The target was mitochondrial single-stranded DNA-binding protein 1-A from Xenopus laevis.

Target sequence: STDSVILERSINKVQLLGRVGQDPVMRQAEGKNPVTIFSLATNELWRSGESETFHTAGDVNQKTTWHRISVFRPGLRDVAYQHVKKGARLLVEGKIDYGEYTDKNNVRRQATTIIADNIIFLSDLRDKL

Starting binder: NYSSDDSEEEREQAMRYFESALRILAENGGTEAEFERVYRLFKENYPSISERFLRYLREVLAQ

Here is the predicted structure of the unmutated complex.
Amino acid sequence: STDSVILERSINKVQLLGRVGQDPVMRQAEGKNPVTIFSLATNELWRSGESETFHTAGDVNQKTTWHRISVFRPGLRDVAYQHVKKGARLLVEGKIDYGEYTDKNNVRRQATTIIADNIIFLSDLRDKL
Amino acid sequence: NYSSDDSEEEREQAMRYFESALRILAENGGTEAEFERVYRLFKENYPSISERFLRYLREVLAQ
Repeated sequence: STDSVILERSINKVQLLGRVGQDPVMRQAEGKNPVTIFSLATNELWRSGESETFHTAGDVNQKTTWHRISVFRPGLRDVAYQHVKKGARLLVEGKIDYGEYTDKNNVRRQATTIIADNIIFLSDLRDKL
Repeated sequence: NYSSDDSEEEREQAMRYFESALRILAENGGTEAEFERVYRLFKENYPSISERFLRYLREVLAQ
């Protein structure tokens, strides 16, 4: 068929396995739904490409990327706020959002975040009783 | 804990998600404790199909 599809299927899916950088915060802009926000670190190892002439093993570099995680879904938002702790190991699934806002100087700014749809807590979350 | 309402479609969607989580862990250095935690979480939320999930977990770990 040559009929156009009104909306072509696509996928926006991110999976991150990493460690929490700081305890979460909850924020709520006036007139907006609340959101739980935390950072998640992922680590990569890569080798410098500038070692073409090396006769020994090349340099190994570590790169840590900090991902902003935003949790809007009401049940998960509250669970994340209460139970995500610095150092926790999480598997996060969600979508990337290239959000924008206009700051106090009327300048458009980027606010990239991962909007979490699911979180699995992989480290011990026991209460400190 | 999430909703205990568990239609067959909801259960199958959960199965696919958790199976993916197990493979991610297996490919990325998941510990025995982490696999146990994923299994326990699944069993607590979807007890009626937890035996199927356990069989899948065993398959993942046998690789």

All structures and outcomes here were computed predictions, not measurements.

## Tyr2His/Glu34Gln

This mutant ranked far lower than the starting design. Glu34, on binder helix 2, had formed a salt bridge with target Arg89 and leaned on Leu122, while Tyr2, in the binder's N-terminal loop, had touched target Leu76. The mutant could not be placed reliably. Losing the charge pair was a plausible cause, though neither substitution was tested alone.

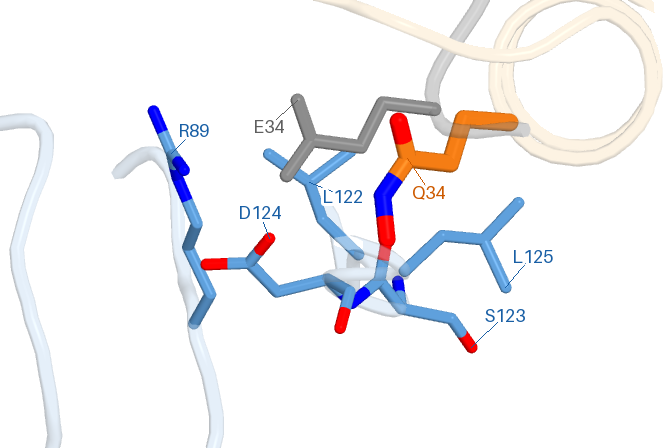
Glu34Gln beside target Arg89 and Leu122, with the old side chain gray, the new one orange and target residues blue. Here and below, any dashes link polar atoms that lie close in one sampled model; the description keeps to bonds found in a majority of the models.

## Glu34Tyr/Arg37Trp

Predicted affinity fell sharply with Glu34Tyr/Arg37Trp. Arg37, also on helix 2, had hydrogen-bonded to the backbone of target Phe121 and Ser123. Two bulky aromatics probably could not replace the polar links of these charged residues, and no dependable binding mode emerged.

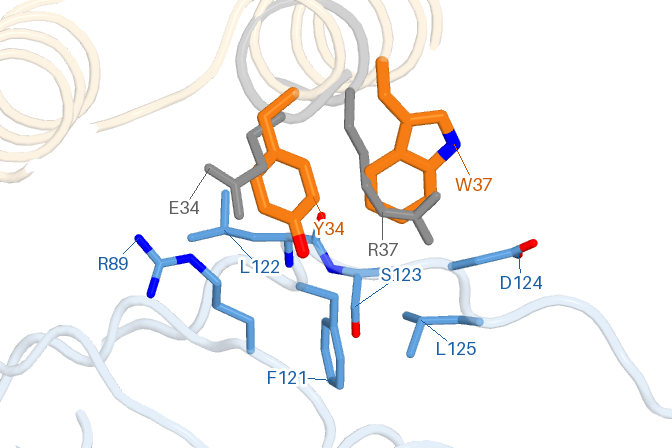
Glu34Tyr/Arg37Trp overlaid on the earlier pose, near target Arg89, Leu122 and Ser123.

## Arg37Tyr

Arg37Tyr alone was predicted to impair binding severely, leaving the binder's placement uncertain. Besides its hydrogen bonds, the flexible arginine had lain along target Leu122 and Ser123, a stretch of loop that a rigid ring may fit poorly.

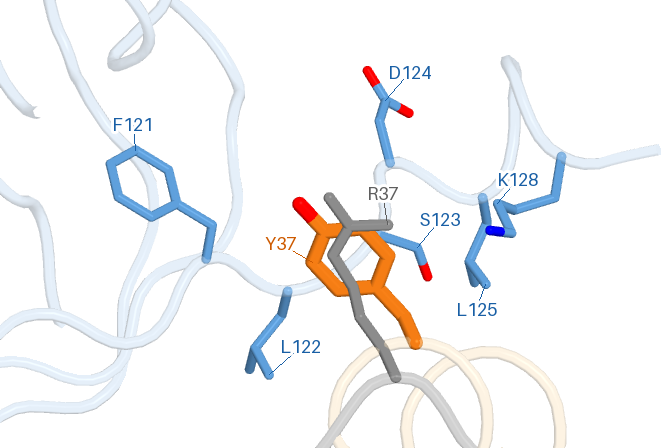
Arg37Tyr beside target Phe121, Leu122 and Ser123.

## Tyr2Trp/Tyr17His

This pair ranked lower than the start. Tyr17, on helix 1, had covered target strand residues Glu93, Asn118 and Ile120, but the smaller histidine reached only Glu93. Trp2 found no lasting partner, and binder Arg37 lost its hold on target Ser123, suggesting a generally thinner interface.

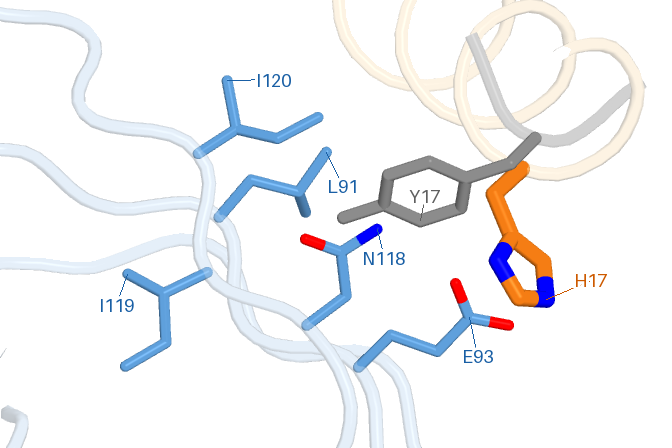
Tyr17His near target Glu93, Asn118 and Ile120.

## Ser20Arg

With Ser20Arg, predicted affinity fell steeply. The small serine on helix 1 had hydrogen-bonded to target Gln15. A long arginine perhaps lacked room among its neighbours, but the complex was too uncertain to show this.

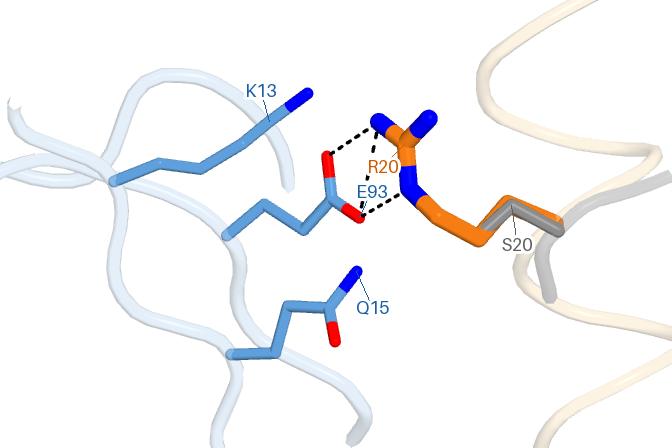
Ser20Arg near target Lys13, Gln15 and Glu93.

## Tyr17Arg/Ala21Met/Glu34Leu

This mutant ranked far lower. It removed the ring at 17 and the salt bridge to target Arg89, and enlarged binder Ala21, which had just grazed target Leu91 and Ile120. Any of these could have contributed, and there was no trustworthy complex to inspect.

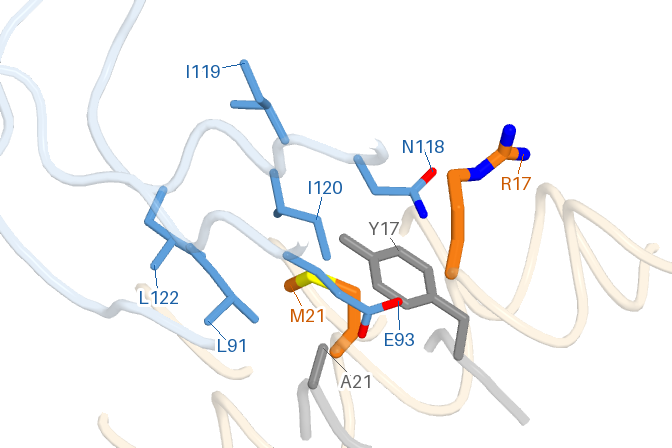
Tyr17Arg/Ala21Met overlaid on the earlier pose, near target Leu91, Glu93 and Ile120.

## Tyr2Trp/Tyr17Phe/Asn28Trp

These substitutions were predicted to impair binding. Position 17 lost only its hydroxyl, while large indoles replaced loop Tyr2 and helix 1 Asn28, which had rested against target Leu17. The binder's position became uncertain, leaving the cause unresolved.

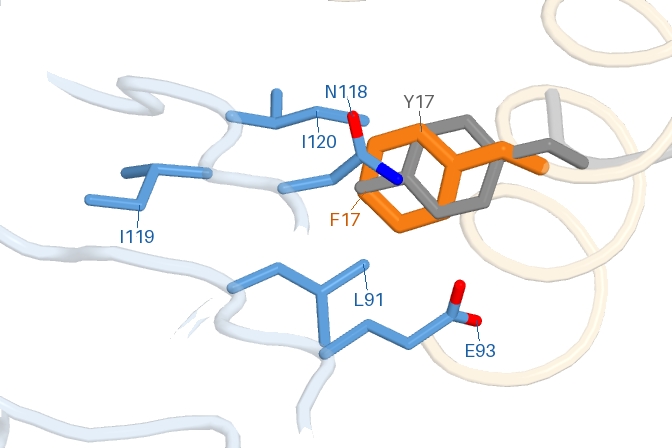
Tyr17Phe near target Glu93, Asn118 and Ile120.

## Tyr17Gln/Ala21Gly

Predicted affinity fell a long way with Tyr17Gln/Ala21Gly, so the start remained the incumbent. Both substitutions stripped nonpolar surface from opposite target Ile120, and glycine tends to destabilize helices. Either effect might explain why no convincing complex formed.

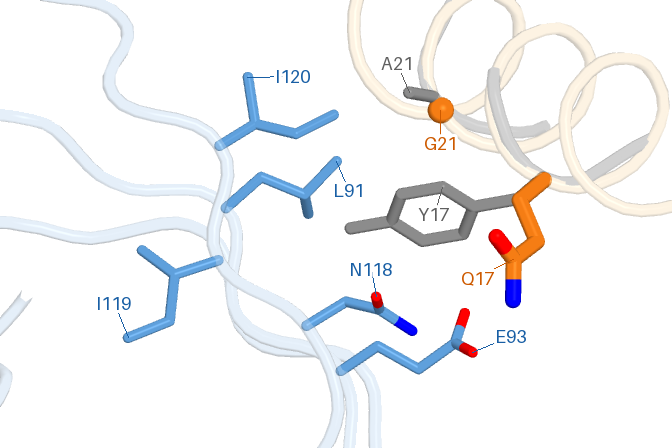
Tyr17Gln/Ala21Gly overlaid on the earlier pose, near target Leu91, Asn118 and Ile120.

## Ser4Arg/Tyr17Val/Leu41Gln

This mutant ranked higher and became the incumbent. On helix 2, Leu41 had simply touched target Ile120, whereas Gln41 hydrogen-bonded to the backbone of target Ile119 and Phe121. An amide suits exposed strand backbone because it can both donate and accept hydrogen bonds. Val17 kept only the contact with target Asn118, and loop Arg4 made no persistent contact.

Elsewhere, binder Ala21 and Val38 closed onto target Ile120 and binder Arg40 gained a salt bridge with target Asp124, although binder Arg37 lost its hydrogen bond to target Ser123. The smaller valine may have let the helices settle closer, but no single substitution could be credited.

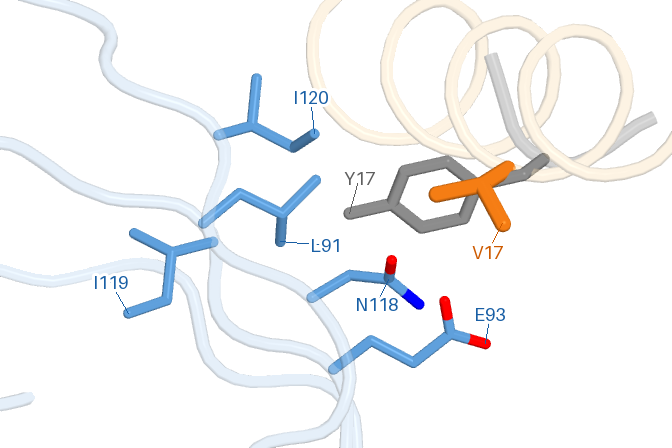
Tyr17Val near target Glu93, Asn118 and Ile120.

## Tyr2Pro/Ser50Ala/Phe53Leu

Against the new incumbent, this mutant's predicted affinity fell. Pro2 lost the contact Tyr2 had by then made with target Gly75, while positions 50 and 53, on helix 3, engaged the target neither before nor after. Binder Ala21 and Arg40 lost their new contacts, possibly through a shift in the helical bundle.

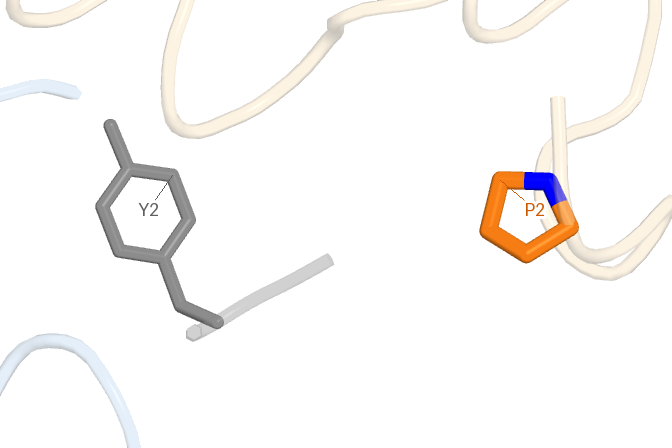
Tyr2Pro with the old binder overlaid on the new pose and no target residue near enough to draw.

## Tyr2Glu/Arg37His/Arg40Glu

This combination was predicted to impair binding. His37 stayed against target Leu122 and hydrogen-bonded to Asp124, but the charge reversal at binder position 40 removed the salt bridge to that aspartate, a likely cost. Glu2 had no stable partner, and binder Ala21 came away from target Ile120.

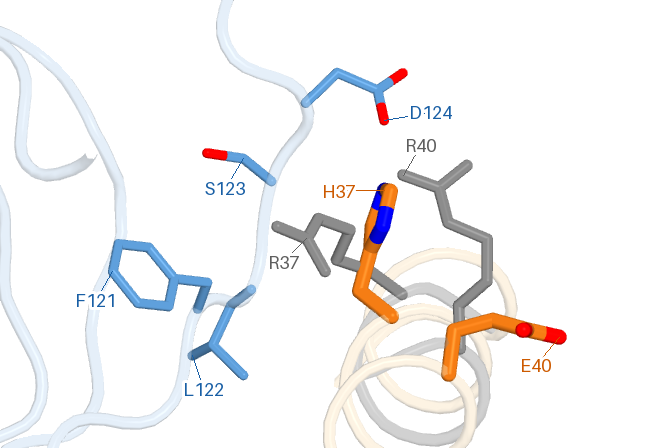
Arg37His/Arg40Glu beside target Leu122, Ser123 and Asp124.

## Ala26Gln

Ala26Gln ranked far lower. Neither residue at this helix 1 position held a contact with the target, yet binder Phe18 and Ala21 both left target Ile120, which binder Gln41 now touched, and binder Arg40 lost its salt bridge. The effect appeared indirect, perhaps because the larger side chain disturbed the binder's own packing.

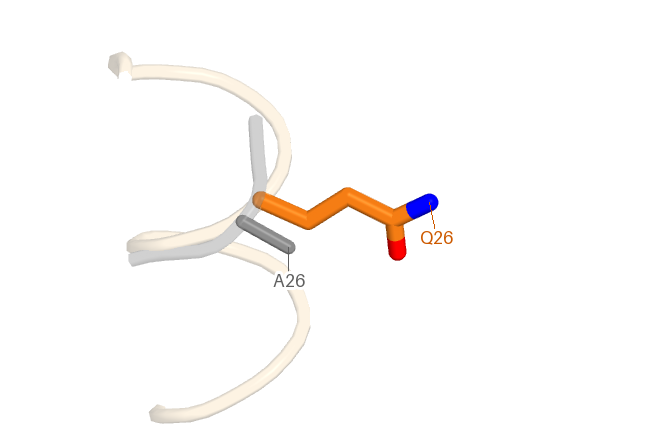
Ala26Gln, with no target residue near enough to draw.

## Ser20Arg with Val17 present

Ser20Arg was now predicted to improve binding and was carried forward. Arg20 traded serine's hydrogen bond to target Gln15 for a salt bridge with target Glu93, while binder Val38 eased off target Ile120. The same substitution had ranked far lower in the starting design, where Tyr17 lay against Glu93. Valine plausibly opened the way to that carboxylate, although the two backgrounds also differed at positions 4 and 41.

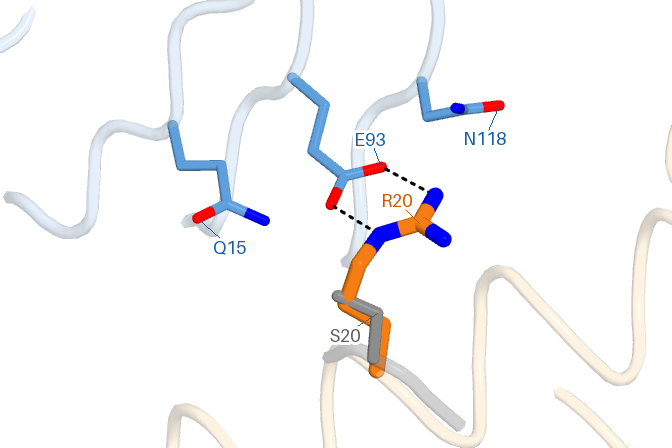
Ser20Arg near target Gln15, Glu93 and Asn118.

## Arg20Leu/Val38Phe

Predicted affinity fell heavily with this pair, and the binder had no well-defined placement. Leucine could not keep the salt bridge to target Glu93. Phenylalanine may also have been too large where Val38 had only brushed target Ile120, Phe121 and Leu122.

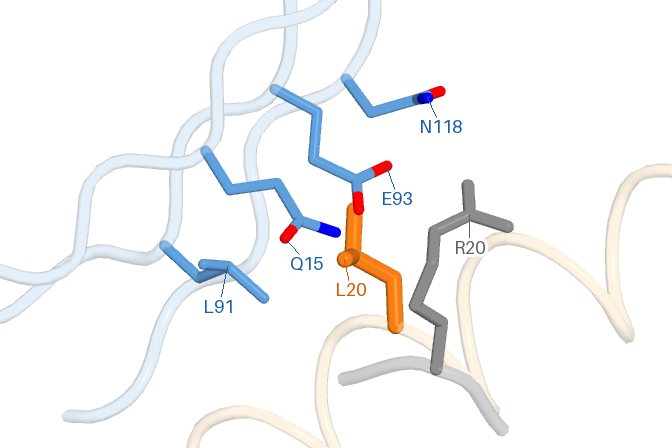
Arg20Leu overlaid on the earlier pose, near target Gln15, Leu91 and Glu93.

## Tyr2Leu/Arg37Val

Tyr2Leu/Arg37Val ranked higher and took over as incumbent. Tyr2 had most recently hydrogen-bonded to the backbone of target Ile119, while Leu2 made no lasting contact. Val37 gave up arginine's contact with target Phe121 and its backbone hydrogen bond to Ser123, present again in the preceding incumbent, but still nestled against Leu122 and Ser123. A compact nonpolar side chain apparently sufficed there, though the contacts did not explain the gain.

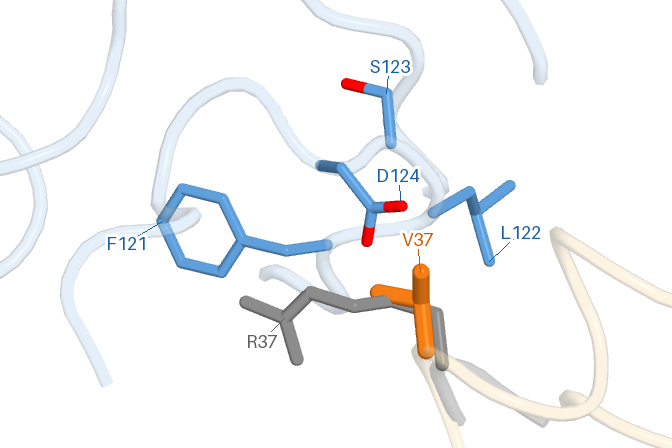
Arg37Val beside target Leu122 and Ser123.

## Arg20Lys/Glu34Phe/Gln41Lys

These substitutions were predicted to impair binding greatly, and no reliable complex was obtained. Lys20 preserved the positive charge, but Phe34 could not form a salt bridge with target Arg89, and Lys41 lacked the amide that had bonded to the backbone of target Phe121. Their separate costs remained unknown.

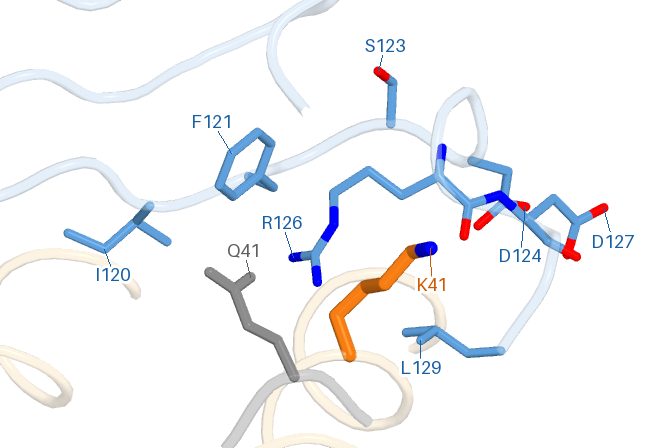
Gln41Lys overlaid on the earlier pose, near target Ile120, Phe121 and Asp124.

## Ile24Met

Ile24Met ranked far lower. On helix 1, methionine kept isoleucine's contact with target Leu91 and added one with Gln15, so lost contacts did not account for the drop. The branched, less flexible isoleucine may simply have fitted this surface better.

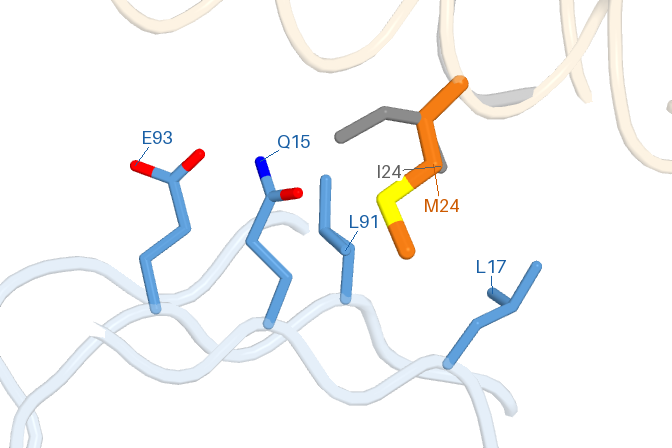
Ile24Met near target Gln15, Leu17 and Leu91.

## The best design

The best design carried Tyr2Leu/Ser4Arg/Tyr17Val/Ser20Arg/Arg37Val/Leu41Gln. It ranked far higher than the start, with a confidently predicted interface.

Final binder: NLSRDDSEEEREQAMRVFERALRILAENGGTEAEFEVVYRQFKENYPSISERFLRYLREVLAQ

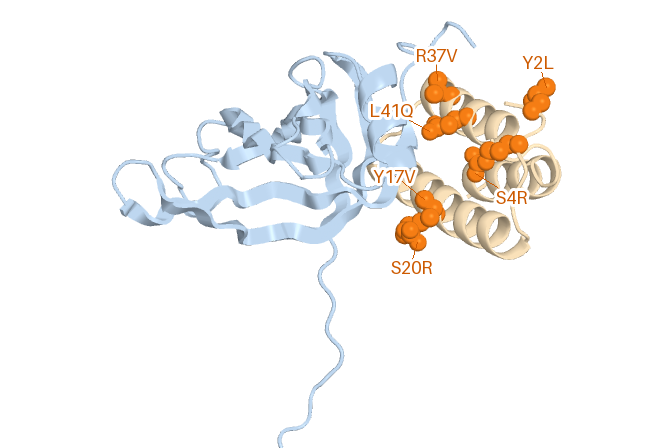
The final complex, with the target pale blue, the binder pale orange and side chains that differ from the start as orange spheres.

## What this target wants

The predictions favored a close-fitting, largely nonpolar centre: binder Phe18, Ala21 and Val38 against target Ile120, binder Ile24 against target Leu91, and binder Leu25 and Val37 against target Leu122. At the margins, binder Val17, Asn28 and Glu44 touched target Asn118, Leu17 and Leu129, respectively.

Around that centre they favored complementary charges, with binder Arg20, Glu34 and Arg40 meeting target Glu93, Arg89 and Asp124, and a glutamine at 41 reaching the backbone of target Phe121. Arg20 helped only in the background that included the smaller Val17.

They disfavored methionine at 24, glutamine in place of Ala26 even outside the interface, and tyrosine at 37. Every mutant that replaced Glu34, enlarged Ala21 or Val38, or put tryptophan at 37 also ranked far lower, although each of those carried other substitutions too.